The binder, an antibody Fv, covers one flank of a heavy-metal-associated domain from a Chitinibacteraceae protein. This surface comprises part of a β-sheet, its exposed edge strand, the neighbouring helix and nearby loops. Every structure and binding outcome described here is a computational prediction, not a measurement.

Target: MYSLKVTQIGCGSCVAKINNALKALDGSAEIAIDRLAGIIQVKSDAALDEIRMKLNQIGYPTTVV

Starting design: VH: QVQLVQSGAEVKKPGASVKVSCKASGYTFTNIIIHWVRQAPGQGLEWMGWINLNTGETNFAQIFQGRVTLTRDTSISTAYMDLNRLKSDDTAVYYCARMTLILLLGGYVLEVVWGAGTTVTVSS VL: DIQMTQSPSSLSASVGDRVTITCQASQDVNDAVNWYQQQPGKAPKLLIYDADNLKTGVPSRFSGSGSGTDFTFTISSLQPEDIGTYYCQQIDRGITFGGGTKLEIK

Computed backbone of the complex, before any changes:
């Protein structure tokens, strides 16, 4: 279980981008988002650094929380 | 099943403080952010703020800054809402809630879980 | 703060009628508007999320539309169990609820 903070998740297309990117990395990933707080929770066998790199590549740099 | 269990009803005098608890139980994957919402009798819903149960980070509606304190106890998965300098118009049902997007193959859903509410009555 | 102006404040309609409720945001909130039904003594129940997504288990007579500042909630054919108060909610920047629409059945 990873918990990541982003500065902004402003729209539904942003949620879709995140979903597509992380599901491409791990198709069985469980992902939950609190949109207002900018929190992304990820349960995945993929490494934390891979997840963070993928999110950064699509425009969502993270901090670990 | 995720559940939010709130503390019981409170009766307070003006000028006092109240502390309402909200325990998150069940599957904990998505129990990180707790929102607080109140509803005065016969009135609409009013968002107060949120707390991150893991980090303690908070955010408040502007009108509640300085009067509301949100805290948590991570060992028992419980959020607390403290409201001080109570006035009669703070009489309301206080709800905690979780509002989480669950990402699925090809889409997402919004999961909203509400506590049953805590009635706070402020009267002289 | 973003204000949500909900109209009408109350509504009386007959079973089978089409019911329309609107919310206007004071600023652009993208699609980040949810709709709730609240029955007396109960916590609100989510019906529609992100403007037009029907929550699983909610009857298909409920629908939502809009983006930006203007949002509409519709019941296509009113049923007796639809009595209650309806609220819009924006979640784009903070959380703001509309003032509510009390729906009564004639």
């Amino acid at each position: 279980m990873y918990s990541l903070k982003v500065t902004q998740i402003g729209c539904g297309s942003c949620v879709a981008k995140i979903n597509n990117a992380l599901k491409a990395l791990d198709g069985s990933a469980e992902i939950a988002i609190d949109r207002l707080a900018g929190i992304i929770q990820v349960k995945s066998d993929a490494a934390l650094d891979e997840i963070r790199m993928k999110l950064n590549q699509i425009g969502y740099p993270t901090t670990v929380v | 099943q995720v559940q939010l269990v709130q503390s019981g009803a409170e009766v307070k005098k003006p000028g006092a403080s109240v502390k309402v608890s909200c325990k998150a139980s069940g599957y904990t994957f998505t129990n990180i952010i707790i929102h607080w919402v109140r509803q005065a009798p016969g009135q609409g819903l009013e968002w107060m703020g949120w707390i991150n149960l893991n980090t303690g980070e908070t955010n408040f509606a502007q009108i509640f800054q300085g009067r509301v304190t949100l805290t948590r106890d991570t060992s028992i998965s419980t959020a607390y809402m403290d409201l001080n300098r109570l006035k009669s118009d703070d009489t309301a049902v206080y709800y905690c809630a979780r509002m989480t997007l669950i990402l699925l193959l090809g889409g997402y859903v919004l999961e909203v879980v509400w506590g049953a509410g805590t009635t706070v009555t402020v009267s002289s | 703060d973003i204000q949500m102006t909900q109209s009408p404040s109350s509504l009386s309609a007959s079973v089978g009628d089409r019911v329309t409720i609107t919310c206007q945001a004071s600023q652009d909130v993208n699609d980040a508007v949810n709709w709730y039904q609240q029955q007396p003594g109960k916590a609100p129940k989510l019906l529609i999320y992100d403007a037009d997504n029907l929550k699983t288990g909610v009857p298909s007579r409920f629908s939502g539309s809009g983006s930006g500042t203007d949002f509409t909630f519709t019941i296509s054919s009113l049923q007796p169990e639809d009595i209650g108060t309806y609220y819009c909610q924006q979640i784009d920047r903070g959380i703001t609820f509309g003032g509510g629409t009390k729906l009564e059945i004639k």

Binder residues are marked HC (heavy chain) or LC (light chain), and unmarked residues belong to the target. Numbering runs sequentially along each chain.

## Variant 1: HC I33V

HC I33V shortens a CDR-H1 side chain that rests against D34 and A37. In this mutant, predicted binding is enhanced, and the swap enters the working design. Valine keeps both contacts with one carbon fewer, so the contacts do not explain the gain.

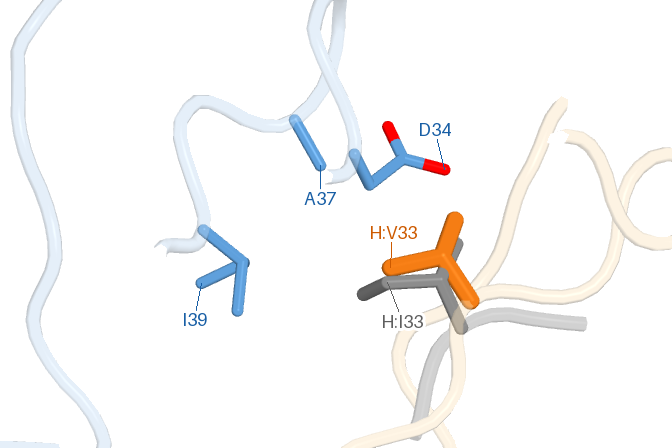
HC I33V beside D34, A37 and I39, with the old side chain in gray, the new one in orange and target residues in blue. Here and below, any dashes link polar atoms that lie close in one sampled model; the text goes by what most predictions agree on, which may be fewer bonds.

## Variant 2: LC I95F

LC I95 in CDR-L3 meets the loop residue L36. Following LC I95F, the binder is expected to bind less tightly, and isoleucine stays. Phenylalanine still reaches L36 but finds no new partner, and its rigid ring may fit less well there.

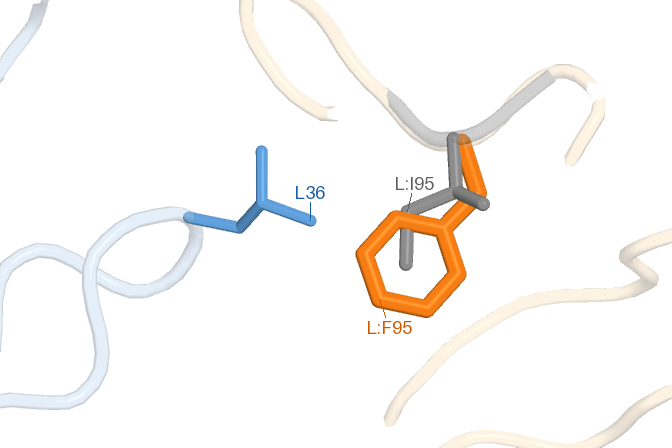
LC I95F beside L36.

## Variant 3: HC T100L and LC N30S

HC T100 in CDR-H3 touches A32, and LC N30 in CDR-L1 touches C11. Applied to the working design, HC T100L with LC N30S favors binding in the model, and both are kept. Leucine spans A32, I33 and D34, while serine only grazes C11. Broader coverage of the edge strand is a plausible cause, although neither swap is tested alone.

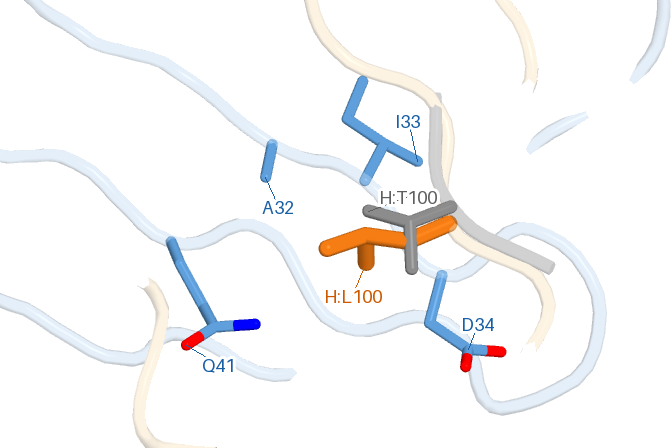
HC T100L with A32, I33, D34 and Q41.

## Variant 4: HC G106R

HC G106 in CDR-H3 lies just within reach of N19 on the helix. After HC G106R, the binder is predicted to bind much as before, and glycine is retained. Arginine makes equally little contact. The HC L104 backbone gains a hydrogen bond to K23 while HC L101 loses V15, changes that may cancel.

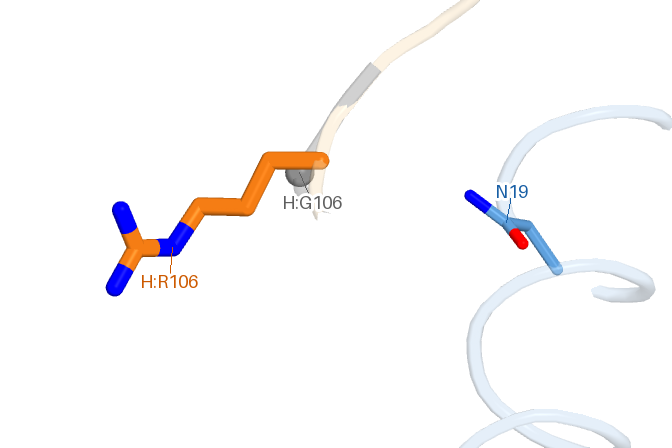
HC G106R near N19.

## Variant 5: HC F29I and HC V33P

HC F29I and HC V33P both alter CDR-H1, where the phenylalanine covers M1, E30, I31, A32 and Q41 and the valine meets D34 and A37. Predicted binding is greatly diminished, and the pair is dropped.

Proline keeps the valine's contacts, but isoleucine merely brushes Q41. Although HC N31 and HC I32 pick up contacts, the backbone hydrogen bonds from HC T30 and HC N31 to Q41 disappear, and HC L100 loses D34. The missing ring, a loop distorted by proline, or both could be responsible.

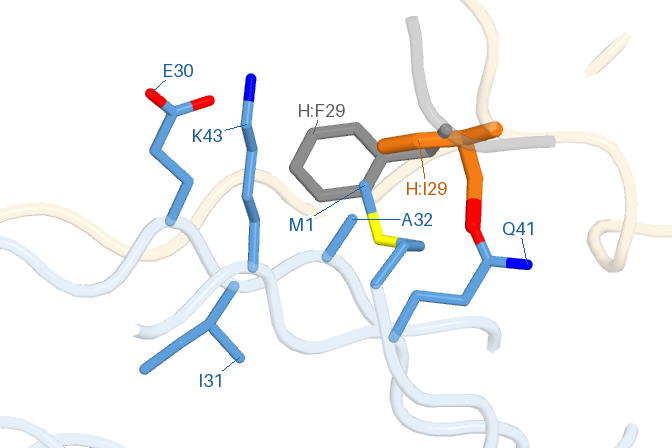
HC F29I with M1, E30, I31, A32, Q41 and K43.

## Variant 6: HC L104R and LC D31G

HC L104 hydrogen-bonds to N19 through its backbone, and LC D31 forms a salt bridge with R35. Following HC L104R and LC D31G, the binder is expected to bind about as tightly as the working design, which is unchanged. The backbone bond survives, while the salt bridge and the HC L101 contact with V15 are lost. That bridge may be dispensable, unless the arginine compensates for it.

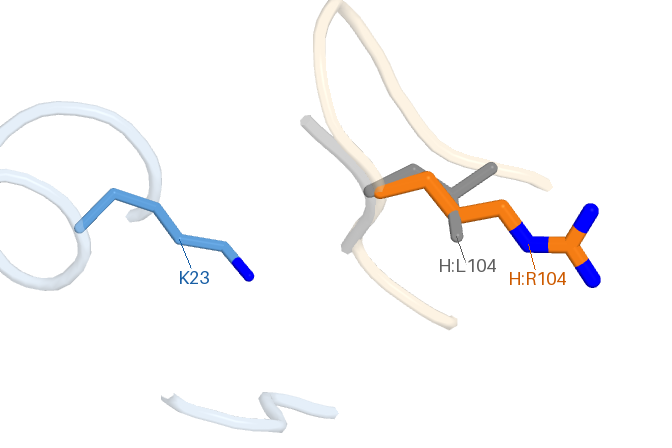
HC L104R near K23.

## Variant 7: HC N31D and HC Y108D

HC N31 hydrogen-bonds to S3, lies against I39 and Q41, and binds Q41 through its backbone. HC Y108 in CDR-H3 rests on V15. Together, HC N31D and HC Y108D strongly disfavor binding in the model, and neither is kept.

HC D31 preserves the hydrogen bonds but loses I39, and HC D108 scarcely reaches V15. HC L101 also loses R35, though HC L103 gains a backbone bond to K23. Both swaps put a charge beside a hydrophobic residue, which is probably costly, but their effects cannot be separated.

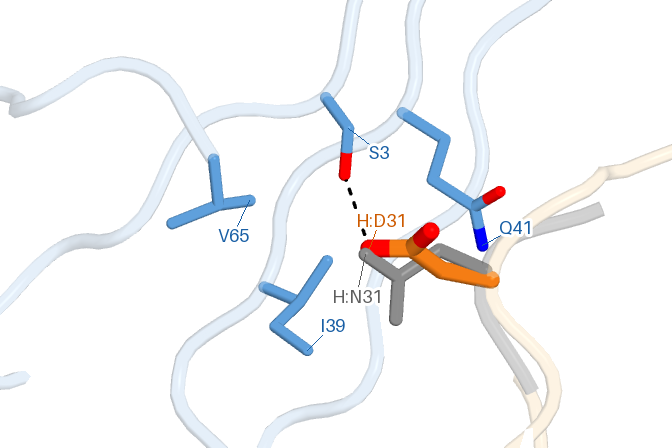
HC N31D with S3, I39, Q41 and V65.

## Variant 8: HC F29T and HC Y108D

HC F29T and HC Y108D replace the ring on the sheet around A32 and the ring on V15. After these swaps, the binder is predicted to bind far more loosely, and both rings stay. Threonine only skims A32 and Q41, and aspartate has no lasting contact. HC L101 loses side-chain contact with I33 and R35, and HC L104 loses its bond to N19, suggesting that CDR-H3 loosens more widely.

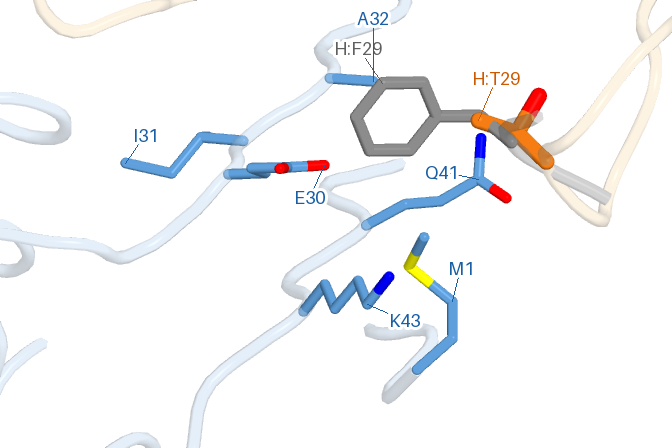
HC F29T with M1, E30, I31, A32, Q41 and K43.

## Variant 9: HC Y108I

HC Y108I changes only the tyrosine that lies against V15. Predicted target binding is sharply diminished, so the swap is discarded. Isoleucine touches both V15 and A16, yet the HC G107 backbone loses its hydrogen bond to N19. Hydrophobic contact alone seems insufficient, and tyrosine may help hold the loop in position. This would also fit both variants containing HC Y108D.

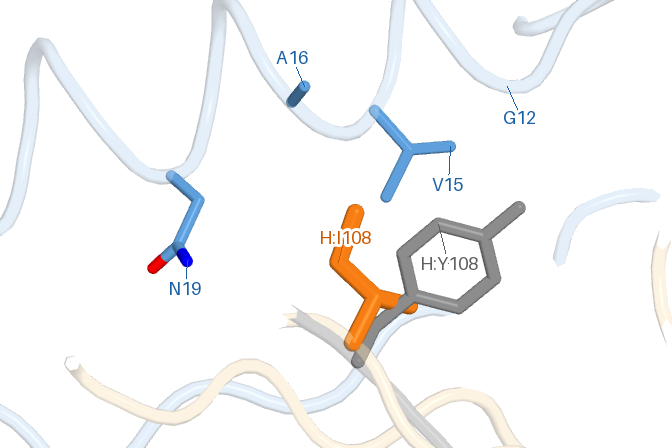
HC Y108I with G12, V15, A16 and N19.

## Variant 10: HC L100M

HC L100 lies along A32, I33 and D34. Following HC L100M, the binder is expected to bind less tightly, and leucine remains. Methionine touches only A32, suggesting that its flexible, unbranched chain covers the strand less well.

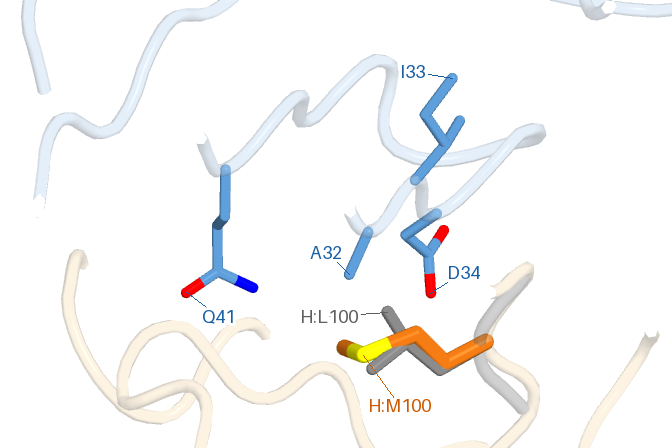
HC L100M with A32, I33, D34 and Q41.

## Variant 11: HC L100I and LC K55Q

HC L100I alters the same contact with A32, I33 and D34, while LC K55Q changes a CDR-L2 residue with no consistent target partner. Applied to the working design, the pair is predicted to disfavor binding and is set aside. Isoleucine misses D34, glutamine stays clear of the target, and HC H35 gains contact with L36. The shorter reach at HC position 100 is the likelier cause, in line with the methionine result, but is not isolated.

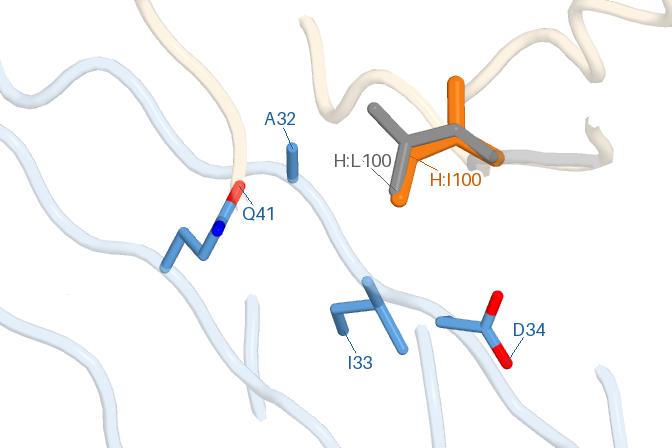
HC L100I with A32, I33, D34 and Q41.

## Variant 12: HC L101I

HC L101 contacts V15, I33 and R35, and its backbone pairs with that of I33. After HC L101I, the binder likely binds as before according to the model, and leucine is retained. All these interactions persist, so the position appears to accept either branching pattern.

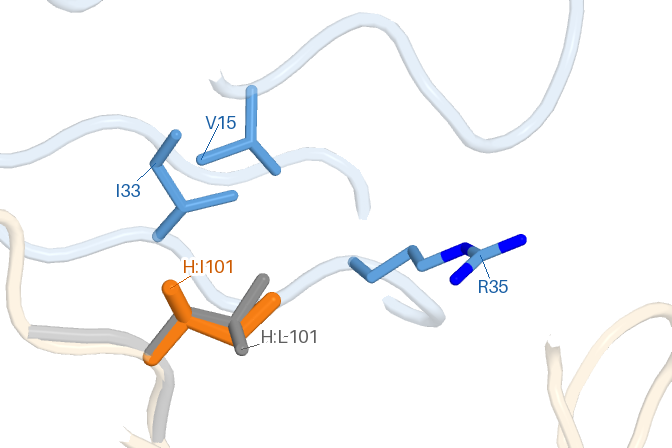
HC L101I with V15, I33 and R35.

## Variant 13: HC L104N

HC L104N puts a polar side chain on the residue whose backbone binds N19. Predicted binding is preserved, and the working design stays as it is. The hydrogen bond remains, as it does with arginine, suggesting that the backbone matters more here than the side chain.

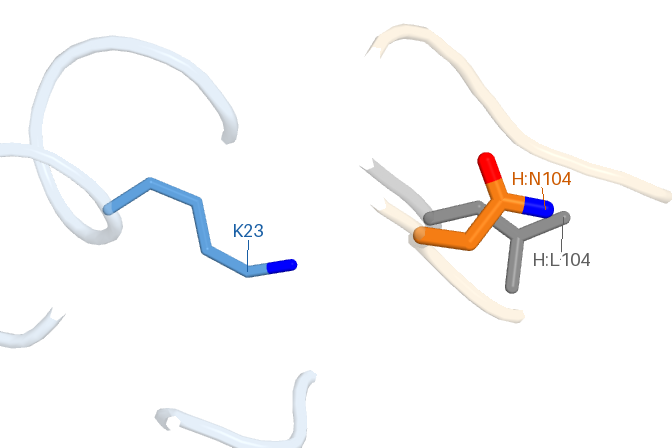
HC L104N near K23.

## Variant 14: HC L103V and LC I91L

HC L103 sits between helix and edge strand, touching V15, N19, I31 and I33 and pairing its backbone with I31. LC I91 in CDR-L3 lightly touches R35 and L36. Following HC L103V and LC I91L, the binder is expected to bind much less tightly, and neither swap is adopted.

LC L91 settles against L36. Valine keeps the backbone pairing but loses V15 and I33, and HC L104 and HC G107 no longer bond to N19. An underfilled groove is the probable explanation, though the light-chain swap may contribute.

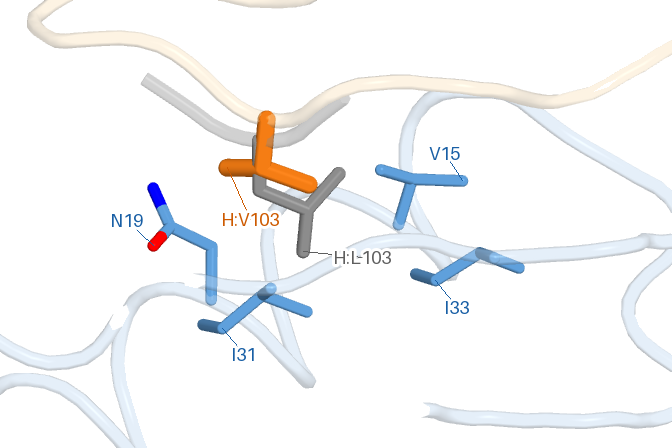
HC L103V with V15, N19, I31 and I33.

## Variant 15: HC V33I and LC I91E

HC V33I restores the original residue beside D34 and A37, and LC I91E places an acid at the fringe of R35 and L36. The combination is binding-neutral in the model and is not carried forward. Isoleucine keeps the valine's contacts, while glutamate lies against both loop residues and forms a salt bridge with R35. Since valine is preferred in variant 1, a gain from glutamate may be offsetting the reversion.

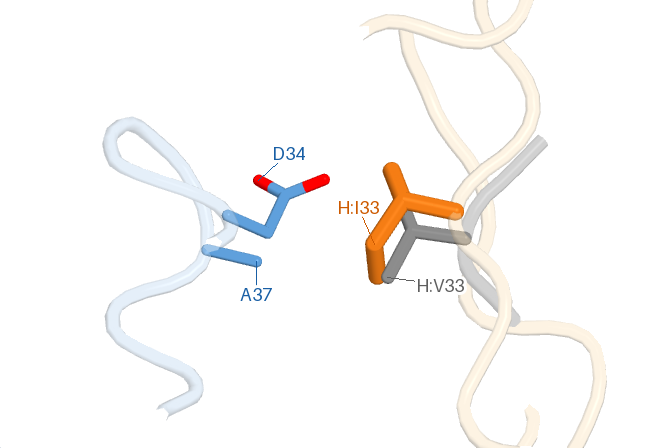
HC V33I with D34 and A37.

## Variant 16: LC A32L

LC A32 in CDR-L1 makes only marginal contact with R35. After LC A32L, the binder is predicted to bind more tightly, and the swap is kept. Leucine reaches G10, C11 and R35, probably filling space between two target loops that alanine leaves open.

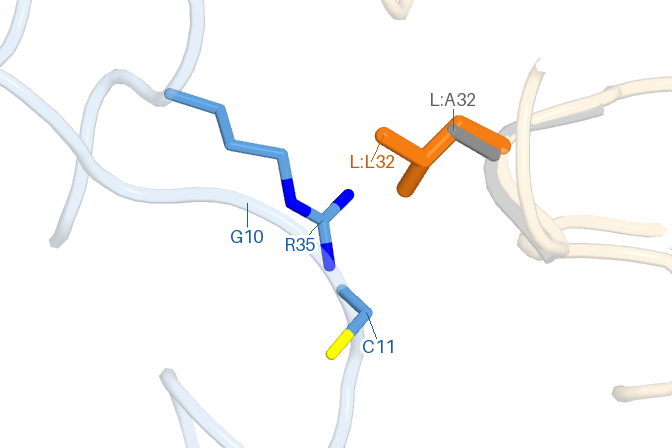
LC A32L with G10, C11 and R35.

## The resulting design

The best design carries HC I33V, HC T100L, LC N30S and LC A32L. Its interface is modelled with confidence, and its predicted binding is far better than that of the start.

Final design: VH: QVQLVQSGAEVKKPGASVKVSCKASGYTFTNIVIHWVRQAPGQGLEWMGWINLNTGETNFAQIFQGRVTLTRDTSISTAYMDLNRLKSDDTAVYYCARMLLILLLGGYVLEVVWGAGTTVTVSS VL: DIQMTQSPSSLSASVGDRVTITCQASQDVSDLVNWYQQQPGKAPKLLIYDADNLKTGVPSRFSGSGSGTDFTFTISSLQPEDIGTYYCQQIDRGITFGGGTKLEIK

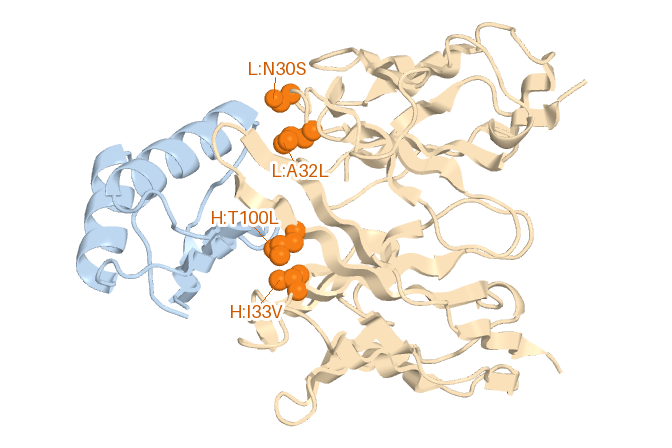
The final complex, with the target in pale blue, the binder in pale orange and side chains that differ from the start as orange spheres.

## What the target asks of a binder

The predictions favor a CDR-H3 that pairs its backbone with I31 and I33 and hydrogen-bonds to N19. They favor leucine at HC 100 along the edge strand, leucine or isoleucine at HC 101, leucine at HC 103 in the groove, and tyrosine at HC 108 against the helix. HC 104 and HC 106 tolerate polar side chains.

On the sheet, the favored design keeps the broad ring of HC F29, the hydrogen bonds from CDR-H1 to S3, Q41 and K43, and the salt bridge from HC E57 to K5. The target's loops suit aliphatic residues, with valine at HC 33, isoleucine at LC 95 and leucine at LC 32. LC D50 pairs with R35, and further acids there bring no demonstrated benefit.

The predictions argue against replacing HC Y108, or placing methionine at HC 100 or phenylalanine at LC 95. On the evidence of paired swaps only, they also discourage shrinking HC F29 or HC L103.